Reshaping a nanobody against a CheY-like protein

The binder covers a patch of two helices, a strand and their neighbouring loops on its target, a CheY-like chemotaxis protein from Arcicella. This surface mixes hydrophobic side chains with polar groups and exposed backbone.

Target sequence: MKLNLLIVDDDKMVQTLHSIIAKKSGLTDSPINFADGQQAFDFIVNNHGDDAYLILLDINMPIMNGWELLEALQKQALKNQIYVVMVSSSIDQHDLDKASTYEQVISYVSKPLTKDILEGLKAQPQVKHFFEN

Starting nanobody (VHH): QVQLQESGGGLVQPGGSLRLSCAASGFIDPFSFLNWVRQAPGEGREWVSSISVKNGNTYYADSVKGRFTIARDNVKNTLYLLMDSLKSDDTAVYYCARGPNYGSSDVDEFDSWGQGTQVTVSS

The predicted pose of the binder on its target:
Amino acid sequence: MKLNLLIVDDDKMVQTLHSIIAKKSGLTDSPINFADGQQAFDFIVNNHGDDAYLILLDINMPIMNGWELLEALQKQALKNQIYVVMVSSSIDQHDLDKASTYEQVISYVSKPLTKDILEGLKAQPQVKHFFEN
Amino acid sequence: QVQLQESGGGLVQPGGSLRLSCAASGFIDPFSFLNWVRQAPGEGREWVSSISVKNGNTYYADSVKGRFTIARDNVKNTLYLLMDSLKSDDTAVYYCARGPNYGSSDVDEFDSWGQGTQVTVSS
């Protein structure tokens, strides 16, 4: 079972920064970037394996936003393990409470993500087994 | 700001049982974990167990798996560590601690700590 890191954010500078930091943090050698939720959704549902996904998910995006992507993935009843880190330009208590109701969401943090946060995710109890030998 | 205070430590014989409590007050981010950490004399801090604030899922170090149980009472806002089949190796000061909102179980990233409670397992 392979863990795929997906960076879903319409801001290309954020995509680039998170990709660089994810590689430096050892989270993945090959992050996959998407500019909207629909592209990420199509990628995930067309995967024929049992891969796991760790998704750095921006809330505000065109076409399909972060909340819409979460709802769409939940409706698919996929067998894949999906872990979502919601990211936002600023922390909003209403969005924090909403994010906490989704089973797949493991964190809600402000962007840009730091190296410490991405390295810390490797020690997060729900996903750390993907980073252990 | 969260405040944490442990209680329930003491002297027990090998094979015995003990329940630790940690009273928590203040805001706890739902994406944080609450943790038990121990420190034996002359040693570094060792992560023991975590519980997710959000969904109550539990996680254990291999050294305690099957013997220790972490639990949380949301009404009393109290964290517990139920310790069974205690060994001399379990002798340590036990701390409860809050992890960051990205959920790391690395003790160096924990941002709020109790004062600790001593557990001594001696024959």
């Amino acid at each position: 079972m392979k863990l795929n890191l997906l960076i879903v954010d319409d801001d290309k500078m954020v995509q680039t920064l998170h990709s660089i930091i994810a590689k430096k943090s050892g989270l993945t050698d090959s992050p996959i970037n998407f500019a909207d939720g629909q592209q990420a959704f199509d990628f995930i549902v067309n995967n024929h394996g049992d891969d796991a996904y760790l998704i750095l998910l921006d809330i505000n995006m065109p076409i399909m936003n972060g909340w819409e992507l979460l709802e769409a993935l939940q409706k698919q009843a996929l067998k894949n393990q999906i872990y979502v880190v919601m990211v936002s330009s600023s922390i909003d208590q209403h969005d924090l409470d909403k994010a906490s109701t989704y089973e797949q969401v493991i964190s809600y943090v402000s962007k840009p993500l730091t190296k410490d946060i991405l390295e810390g995710l490797k020690a997060q109890p729900q996903v750390k087994h993907f980073f252990e030998n | 700001q969260v405040q944490l205070q442990e209680s329930g430590g003491g002297l027990v014989q090998p094979g015995g049982s003990l329940r630790l409590s940690c009273a928590a007050s203040g805001f706890i981010d739902p994406f944080s974990f609450l943790n038990w950490v121990r420190q034996a004399p002359g040693e570094g801090r060792e992560w023991v167990s975590s519980i997710s604030v959000k969904n109550g899922n539990t996680y254990y170090a291999d050294s305690v798996k099957g013997r220790f149980t972490i639990a949380r009472d949301n009404v009393k806002n109290t964290l517990y560590l139920l310790m069974d089949s205690l060994k001399s190796d379990d002798t340590a000061v036990y701390y409860c601690a809050r992890g960051p909102n990205y959920g790391s179980s690395d003790v160096d990233e924990f941002d709020s700590w109790g004062q600790g409670t001593q557990v001594t397992v001696s024959s």

All structures and binding outcomes here are computed by a model, and none was measured in a laboratory. Residues are numbered sequentially along each chain, not by an antibody scheme.

At the start, the binder's CDR1 loop sets Pro30 and Phe31 against the target helix carrying Leu96 and Ser100, with Phe31 also reaching the strand. Lys54 in CDR2 and Asn101 in CDR3 form hydrogen bonds to target backbone, while Tyr102 in CDR3 lies on the second helix. Each variant is made from the baseline, the best design so far, and compared with it. Swaps are always in the binder.

What does F27Y+G103F do, in CDR1 and CDR3?

Prediction: The variant is more likely to bind, by the model, and becomes the baseline. Phe27 only grazes target Leu96, whereas Tyr27 rests against Gln93, Leu96 and Asp97 and hydrogen-bonds to Asp97, a natural partner for a hydroxyl. Phe103, like the glycine before it, makes only light contact. Elsewhere, binder Tyr102 gains contact with target Asp116, and binder Asn57 takes over from Phe33 and Tyr59 against target Pro125. Tyr27 offers the clearer explanation, but the two swaps share the credit.

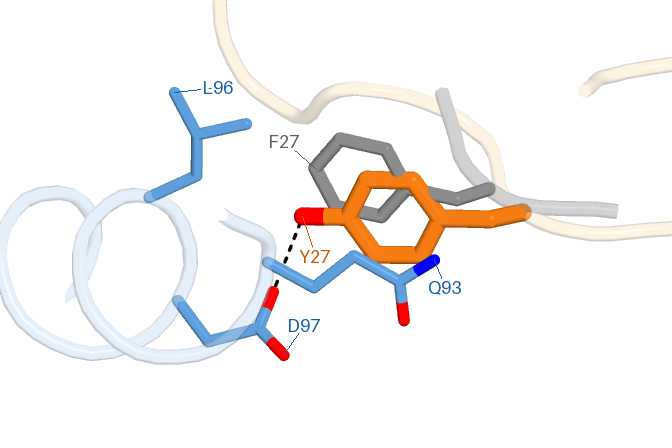
F27Y beside target Gln93, Leu96 and Asp97, with the old binder laid onto the new pose, the old side chain gray, the new one orange and target residues blue. Only one of the repeated predictions is pictured each time, with dashes for its possible hydrogen bonds; a bond that most other predictions lack is treated as absent in the text.

How does Y59W+Y102D fare?

Prediction: The model finds it far less likely to bind and cannot place it reliably on the target. In the baseline, Tyr59 of CDR2 skims target residues 123 to 125, and binder Tyr102 lies against target Asp116, Ile117 and Gly120. A carboxylate could be repelled by Asp116 and sit poorly beside Ile117, though there are no dependable new contacts to confirm this.

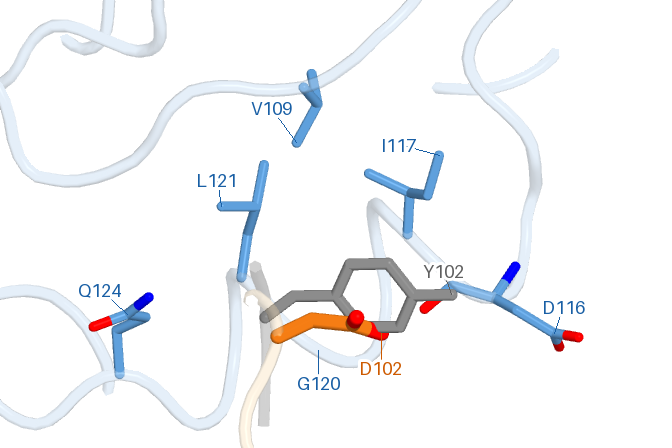
Y102D with target Asp116, Ile117 and Gly120.

What follows from Y27F+D29S, both in CDR1?

Prediction: Binding is less likely, by the model. Phe27 keeps target Gln93 and Leu96 but, lacking a hydroxyl, loses the hydrogen bond and its contact with Asp97. Ser29 only brushes target Leu96, which Asp29 presses against. Either loss could contribute.

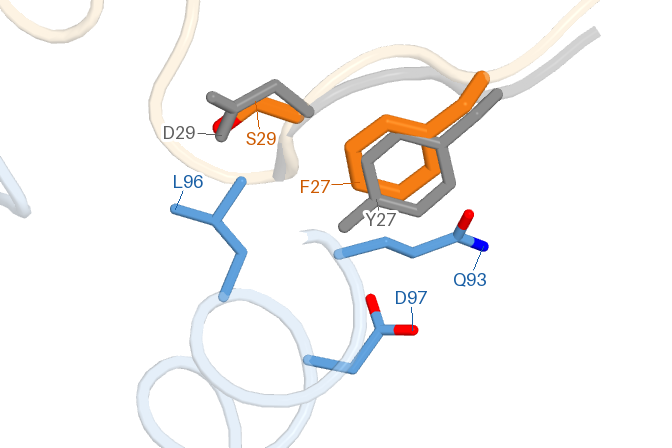
Y27F+D29S near target Gln93, Leu96 and Asp97.

And what of Y27F+E109L?

Prediction: This variant is also modelled as less likely to bind. In CDR3, Leu109 removes a negative charge from beside target Asp116 but finds no lasting contact of its own. Phe27 again lets go of target Asp97. That shared loss points to the tyrosine hydroxyl, although neither variant tests it alone.

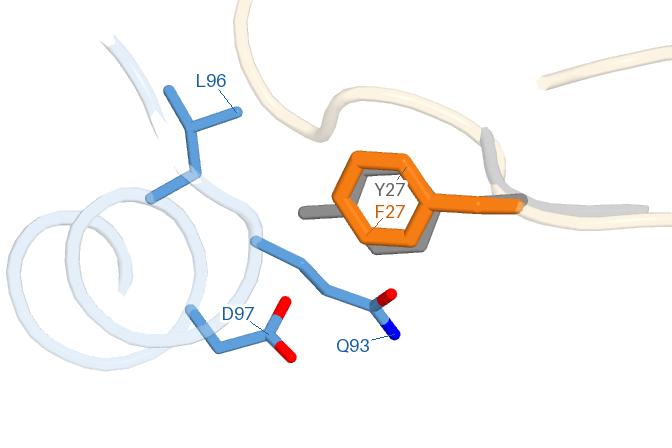
Y27F alongside target Gln93, Leu96 and Asp97.

What happens when Y27K puts a positive charge here?

Prediction: By the model, the variant is far less likely to bind. Lys27 forms a salt bridge with target Asp97 and still meets Gln93, but no longer covers Leu96. An exposed salt bridge from a flexible side chain seems a poor substitute for a ring that both shields the leucine and presents a hydrogen-bond donor.

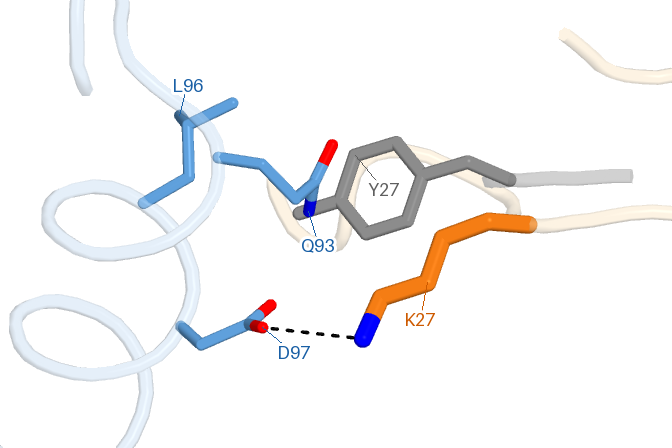
Y27K with target Gln93, Leu96 and Asp97.

How does Y59F+Y102A compare?

Prediction: It is about as likely to bind as the baseline, by the model, and is not carried forward. Phe59 stays at the fringe, as Tyr59 does. Ala102 gives up target Asp116, keeps Ile117 and Gly120, and adds Leu121. A ring therefore seems dispensable at binder position 102, suggesting that the earlier trouble lies with aspartate's charge or with Trp59.

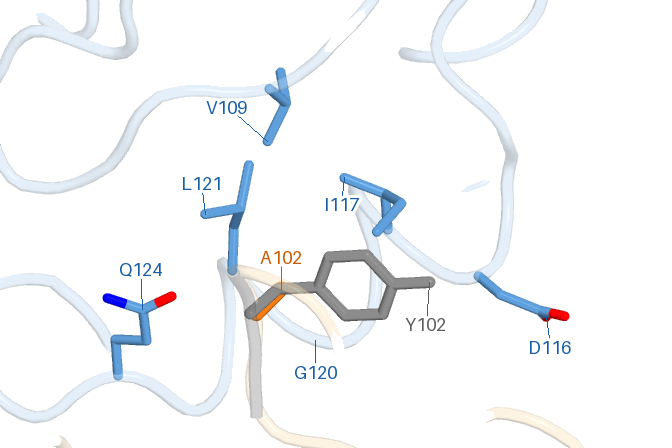
Y102A with target Asp116, Ile117, Gly120 and Leu121.

What does P30Y+F33Q do in CDR1?

Prediction: Binding becomes far less likely, and the model settles on no trustworthy arrangement. Baseline Pro30 fits against target Leu96 and Ser100, and Phe33 against Gln124. Proline restrains a loop, so a bulky tyrosine might change its shape or crowd the helix. That effect cannot be separated from the loss of the Phe33 ring.

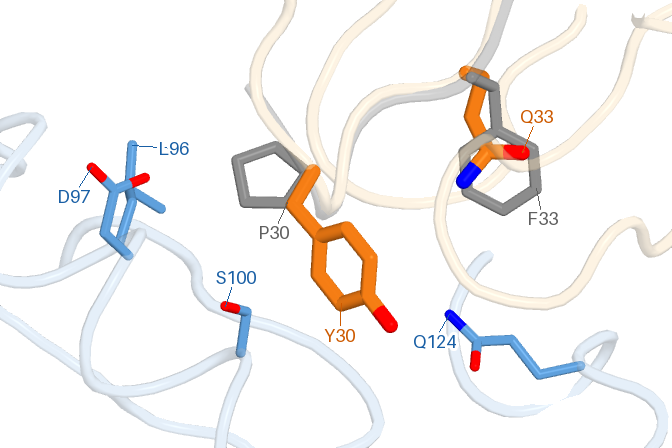
P30Y+F33Q with target Leu96, Asp97, Ser100 and Gln124.

What comes of shortening a CDR3 side chain with E109D?

Prediction: The modelled likelihood of binding is essentially unchanged, and the baseline stays. Glu109 sits near the like charge of target Asp116, while Asp109 has no consistent contact. Any repulsion there appears to cost little.

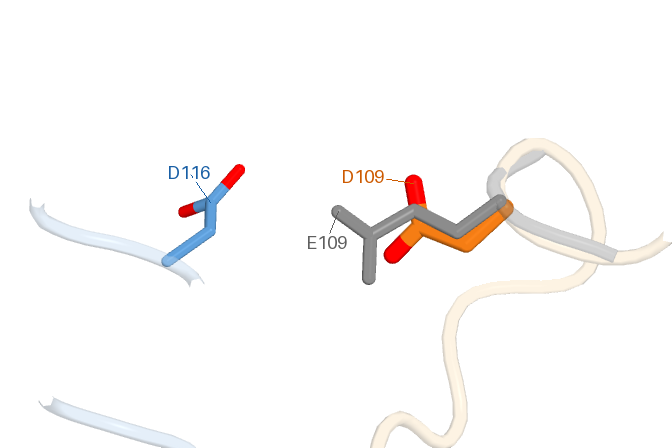
E109D and target Asp116.

How does N101F, also in CDR3, turn out?

Prediction: The model rates it far less likely to bind. Phe101 retains the main-chain hydrogen bond to target Ser107 and adds contact with Ile91, Leu96 and Tyr108. However, it loses asparagine's hydrogen bond to the Tyr108 backbone, and binder Asp29 comes off target Leu96. Extra hydrophobic contact apparently does not repay the loss of a well-placed polar bond.

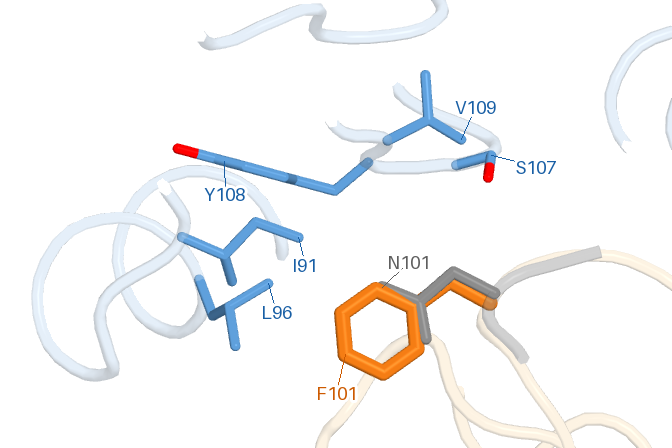
N101F among target Ile91, Leu96, Ser107 and Tyr108.

What about N101D at the same position?

Prediction: This too is far less likely to bind, by the model. Asp101 merely grazes target Ser107, and both hydrogen bonds to the strand disappear. Aspartate has nearly the shape of asparagine, but its charged side chain cannot donate a hydrogen bond. Together, the two single swaps suggest that the neutral amide is what matters.

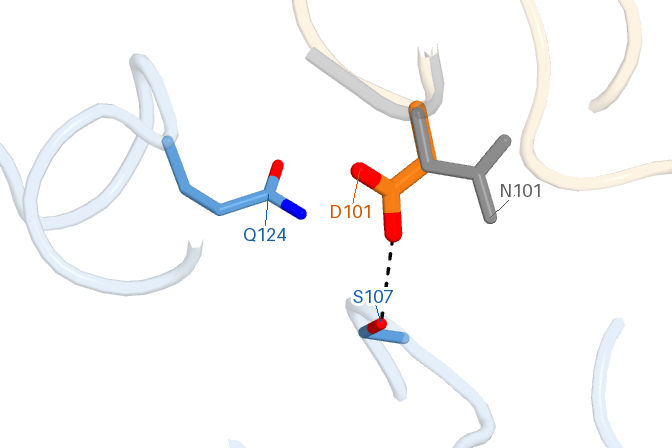
N101D with target Ser107 and Gln124, the old binder laid onto the new pose.

What does Y59I do in CDR2?

Prediction: The variant is more likely to bind, according to the model, and is the new baseline. Where Tyr59 only skims the target loop, Ile59 settles against Pro125. Binder Asn57 also gains a hydrogen bond to target Gln126, and Phe103 closes onto target Ala123. A compact, branched hydrocarbon plausibly suits the proline ring and lets its neighbours seat more closely.

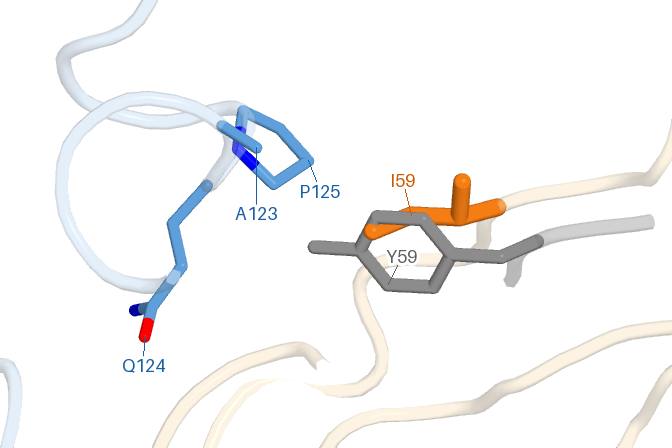
Y59I beside target Ala123, Gln124 and Pro125.

Where does F31L+N55H lead?

Prediction: It makes binding far less likely in the model. Phe31 spans target Leu96, Ala99, Ser100 and the stretch from Val105 to Tyr108, while Leu31 keeps only Ser100, Ser107 and Tyr108. His55 in CDR2, like Asn55, makes only glancing contacts, and binder Tyr102 loses target Asp116 and Gly120. Leucine probably underfills the space between helix and strand, though His55 may contribute.

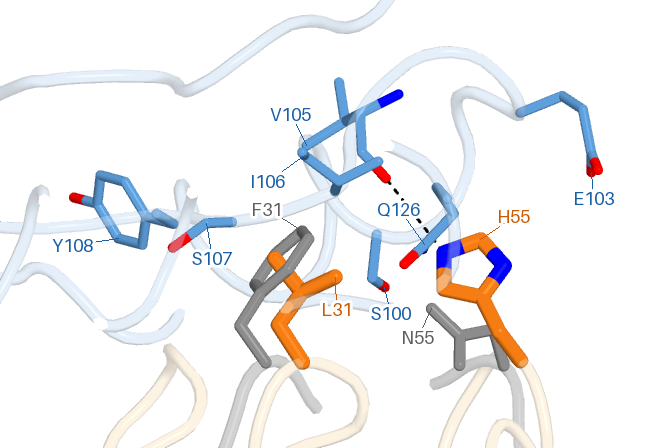
F31L+N55H with target Ser100, Glu103, Val105 to Tyr108, and Gln126.

What is the effect of Y27F+F31Y, which moves a hydroxyl between rings?

Prediction: By the model, this design is far less likely to bind. Tyr31 hydrogen-bonds to the backbone of target Ala99 and Ser100 but leaves Leu96, while Phe27 loses Asp97. Binder Lys54 also loses its bond to the backbone of the target's Tyr102. The added hydroxyl may disturb a close fit, so new hydrogen bonds need to be weighed against what is lost around them.

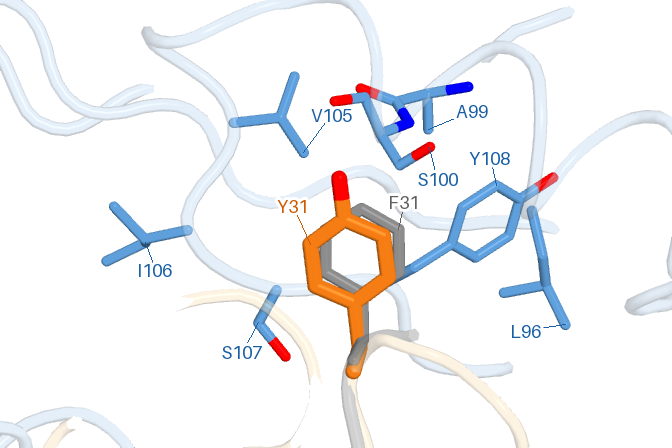
F31Y amid target Leu96, Ala99, Ser100 and Val105 to Tyr108.

How does D29S+S52W fare?

Prediction: The model judges it more likely to bind, and both swaps join the baseline. Ser52 in CDR2 has no stable contact, whereas the broad ring of Trp52 reaches target Ile106 and Gln126. Ser29 eases away from target Leu96, binder Asn57 loses its bond to Gln126, and binder Glu109 now rests against target Asp116. Filling unused space with tryptophan is the likelier source of the gain, but it is not tested alone.

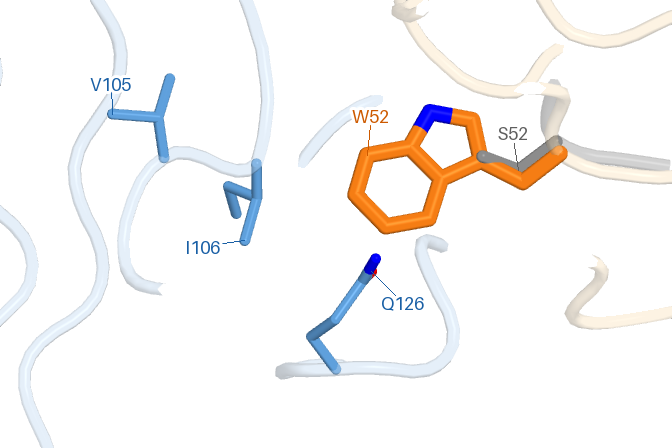
S52W beside target Val105, Ile106 and Gln126.

What happens with F31L+Y102F?

Prediction: The variant comes out of the model far less likely to bind. Leu31 holds only target Ser100, Val105 and Tyr108, and binder Tyr27 and Pro30 both slip off Leu96. Phe102 keeps target Ile117 but trades Asp116 and Gly120 for Val109. Both Leu31 variants fall steeply, which supports the inference that Phe31 anchors CDR1.

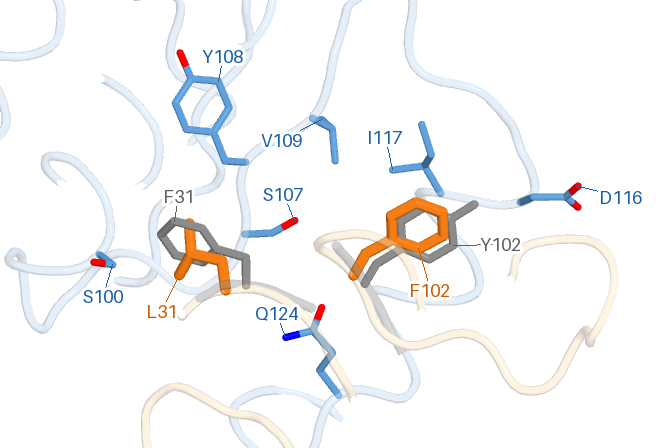
F31L+Y102F with target Ser100, Tyr108, Val109 and Ile117.

What does F33N+N101Y bring?

Prediction: Binding is less likely, by the model. Asn33 loses the contact that Phe33 makes with target Gln124. Tyr101 behaves like Phe101, meeting target Ile91, Leu96 and Tyr108 but giving up the bond to the Tyr108 backbone. Binder Trp52 shifts from target Ile106 toward Gln124 and Pro125. The result again fits a preference for the amide, though both swaps could matter.

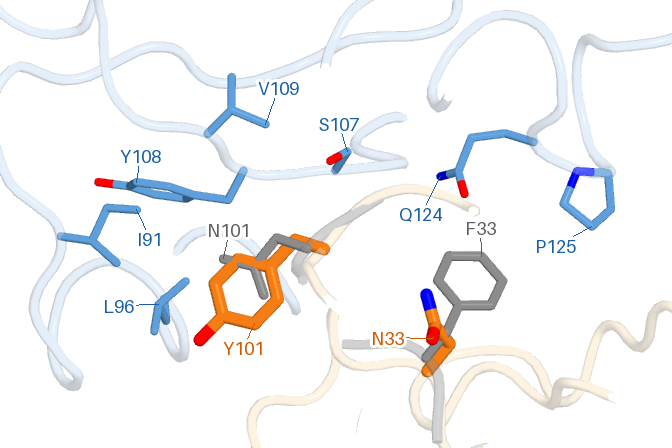
F33N+N101Y with target Ile91, Leu96, Tyr108 and Gln124.

How does W52T+I59D, both in CDR2, compare?

Prediction: The model makes it less likely to bind. Neither new side chain keeps a hold on the target, so position 52 releases Ile106 and Gln126 and position 59 releases Pro125. Threonine is presumably too short to reach, and a charged aspartate is a poor partner for proline's nonpolar ring.

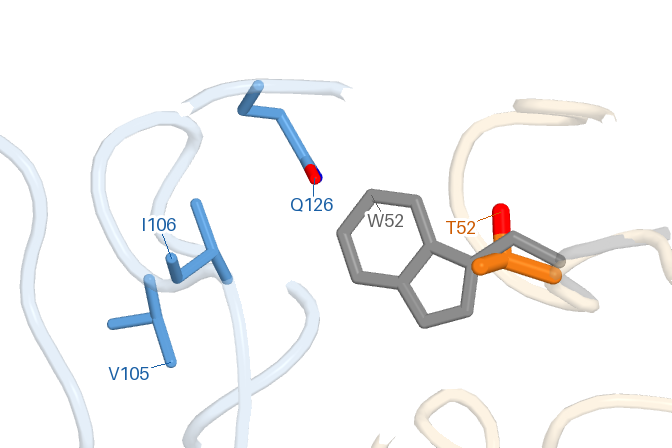
W52T with target Val105, Ile106 and Gln126.

What results from Y27N+F33L?

Prediction: This variant is less likely to bind, in the model's estimate. Asn27 only brushes target Gln93, leaving Leu96 and Asp97, and Leu33 no longer reaches Gln124. Binder Trp52 moves from target Ile106 and Gln126 to Ala123 and Gln124. A similar shift accompanies Asn33, so Phe33 may help hold the tryptophan in place.

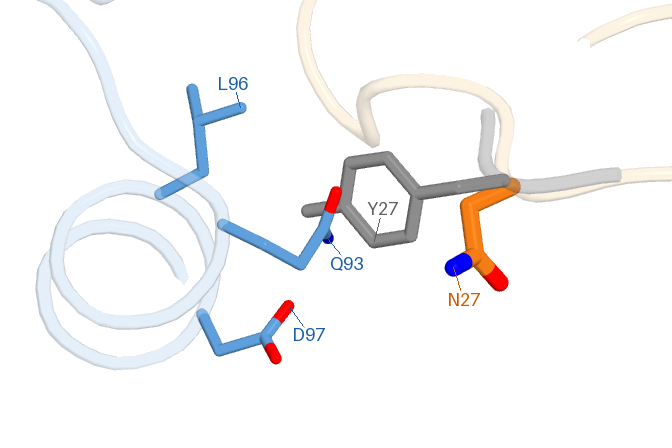
Y27N with target Gln93, Leu96 and Asp97.

The best design overall is F27Y+D29S+S52W+Y59I+G103F. By the model, it is far more likely to bind than the starting nanobody, and its interface is predicted with confidence.

Final sequence: QVQLQESGGGLVQPGGSLRLSCAASGYISPFSFLNWVRQAPGEGREWVSSIWVKNGNTIYADSVKGRFTIARDNVKNTLYLLMDSLKSDDTAVYYCARGPNYFSSDVDEFDSWGQGTQVTVSS

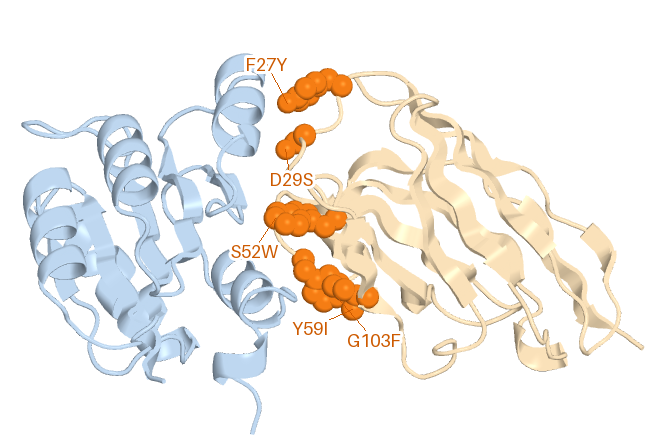
The whole final complex, with the target pale blue, the binder pale orange and side chains that differ from the start as orange spheres.

Against this target, the predictions favor aromatic rings along the first helix. Binder Tyr27 covers target Leu96 while bonding to Asp97, and binder Phe31 bridges helix and strand, with Pro30 alongside. Exposed target backbone calls for hydrogen-bond donors, supplied by binder Asn101 and Lys54, although Lys54 is never varied. In CDR2, the predictions favor a large ring at 52 for target Ile106 and Gln126, and a branched hydrophobic side chain at 59 for Pro125. Binder Phe33 and Phe103 lie against target Gln124, to which Phe103 also makes a main-chain hydrogen bond.

Binder position 102 appears to accept tyrosine or alanine against target Ile117, and position 109 takes either acid. Single swaps argue most clearly against lysine at 27 and phenylalanine or aspartate at 101. Paired swaps also caution against removing the Tyr27 hydroxyl, replacing Pro30, Phe31 or Phe33, shrinking Trp52, or placing aspartate at 59 or 102.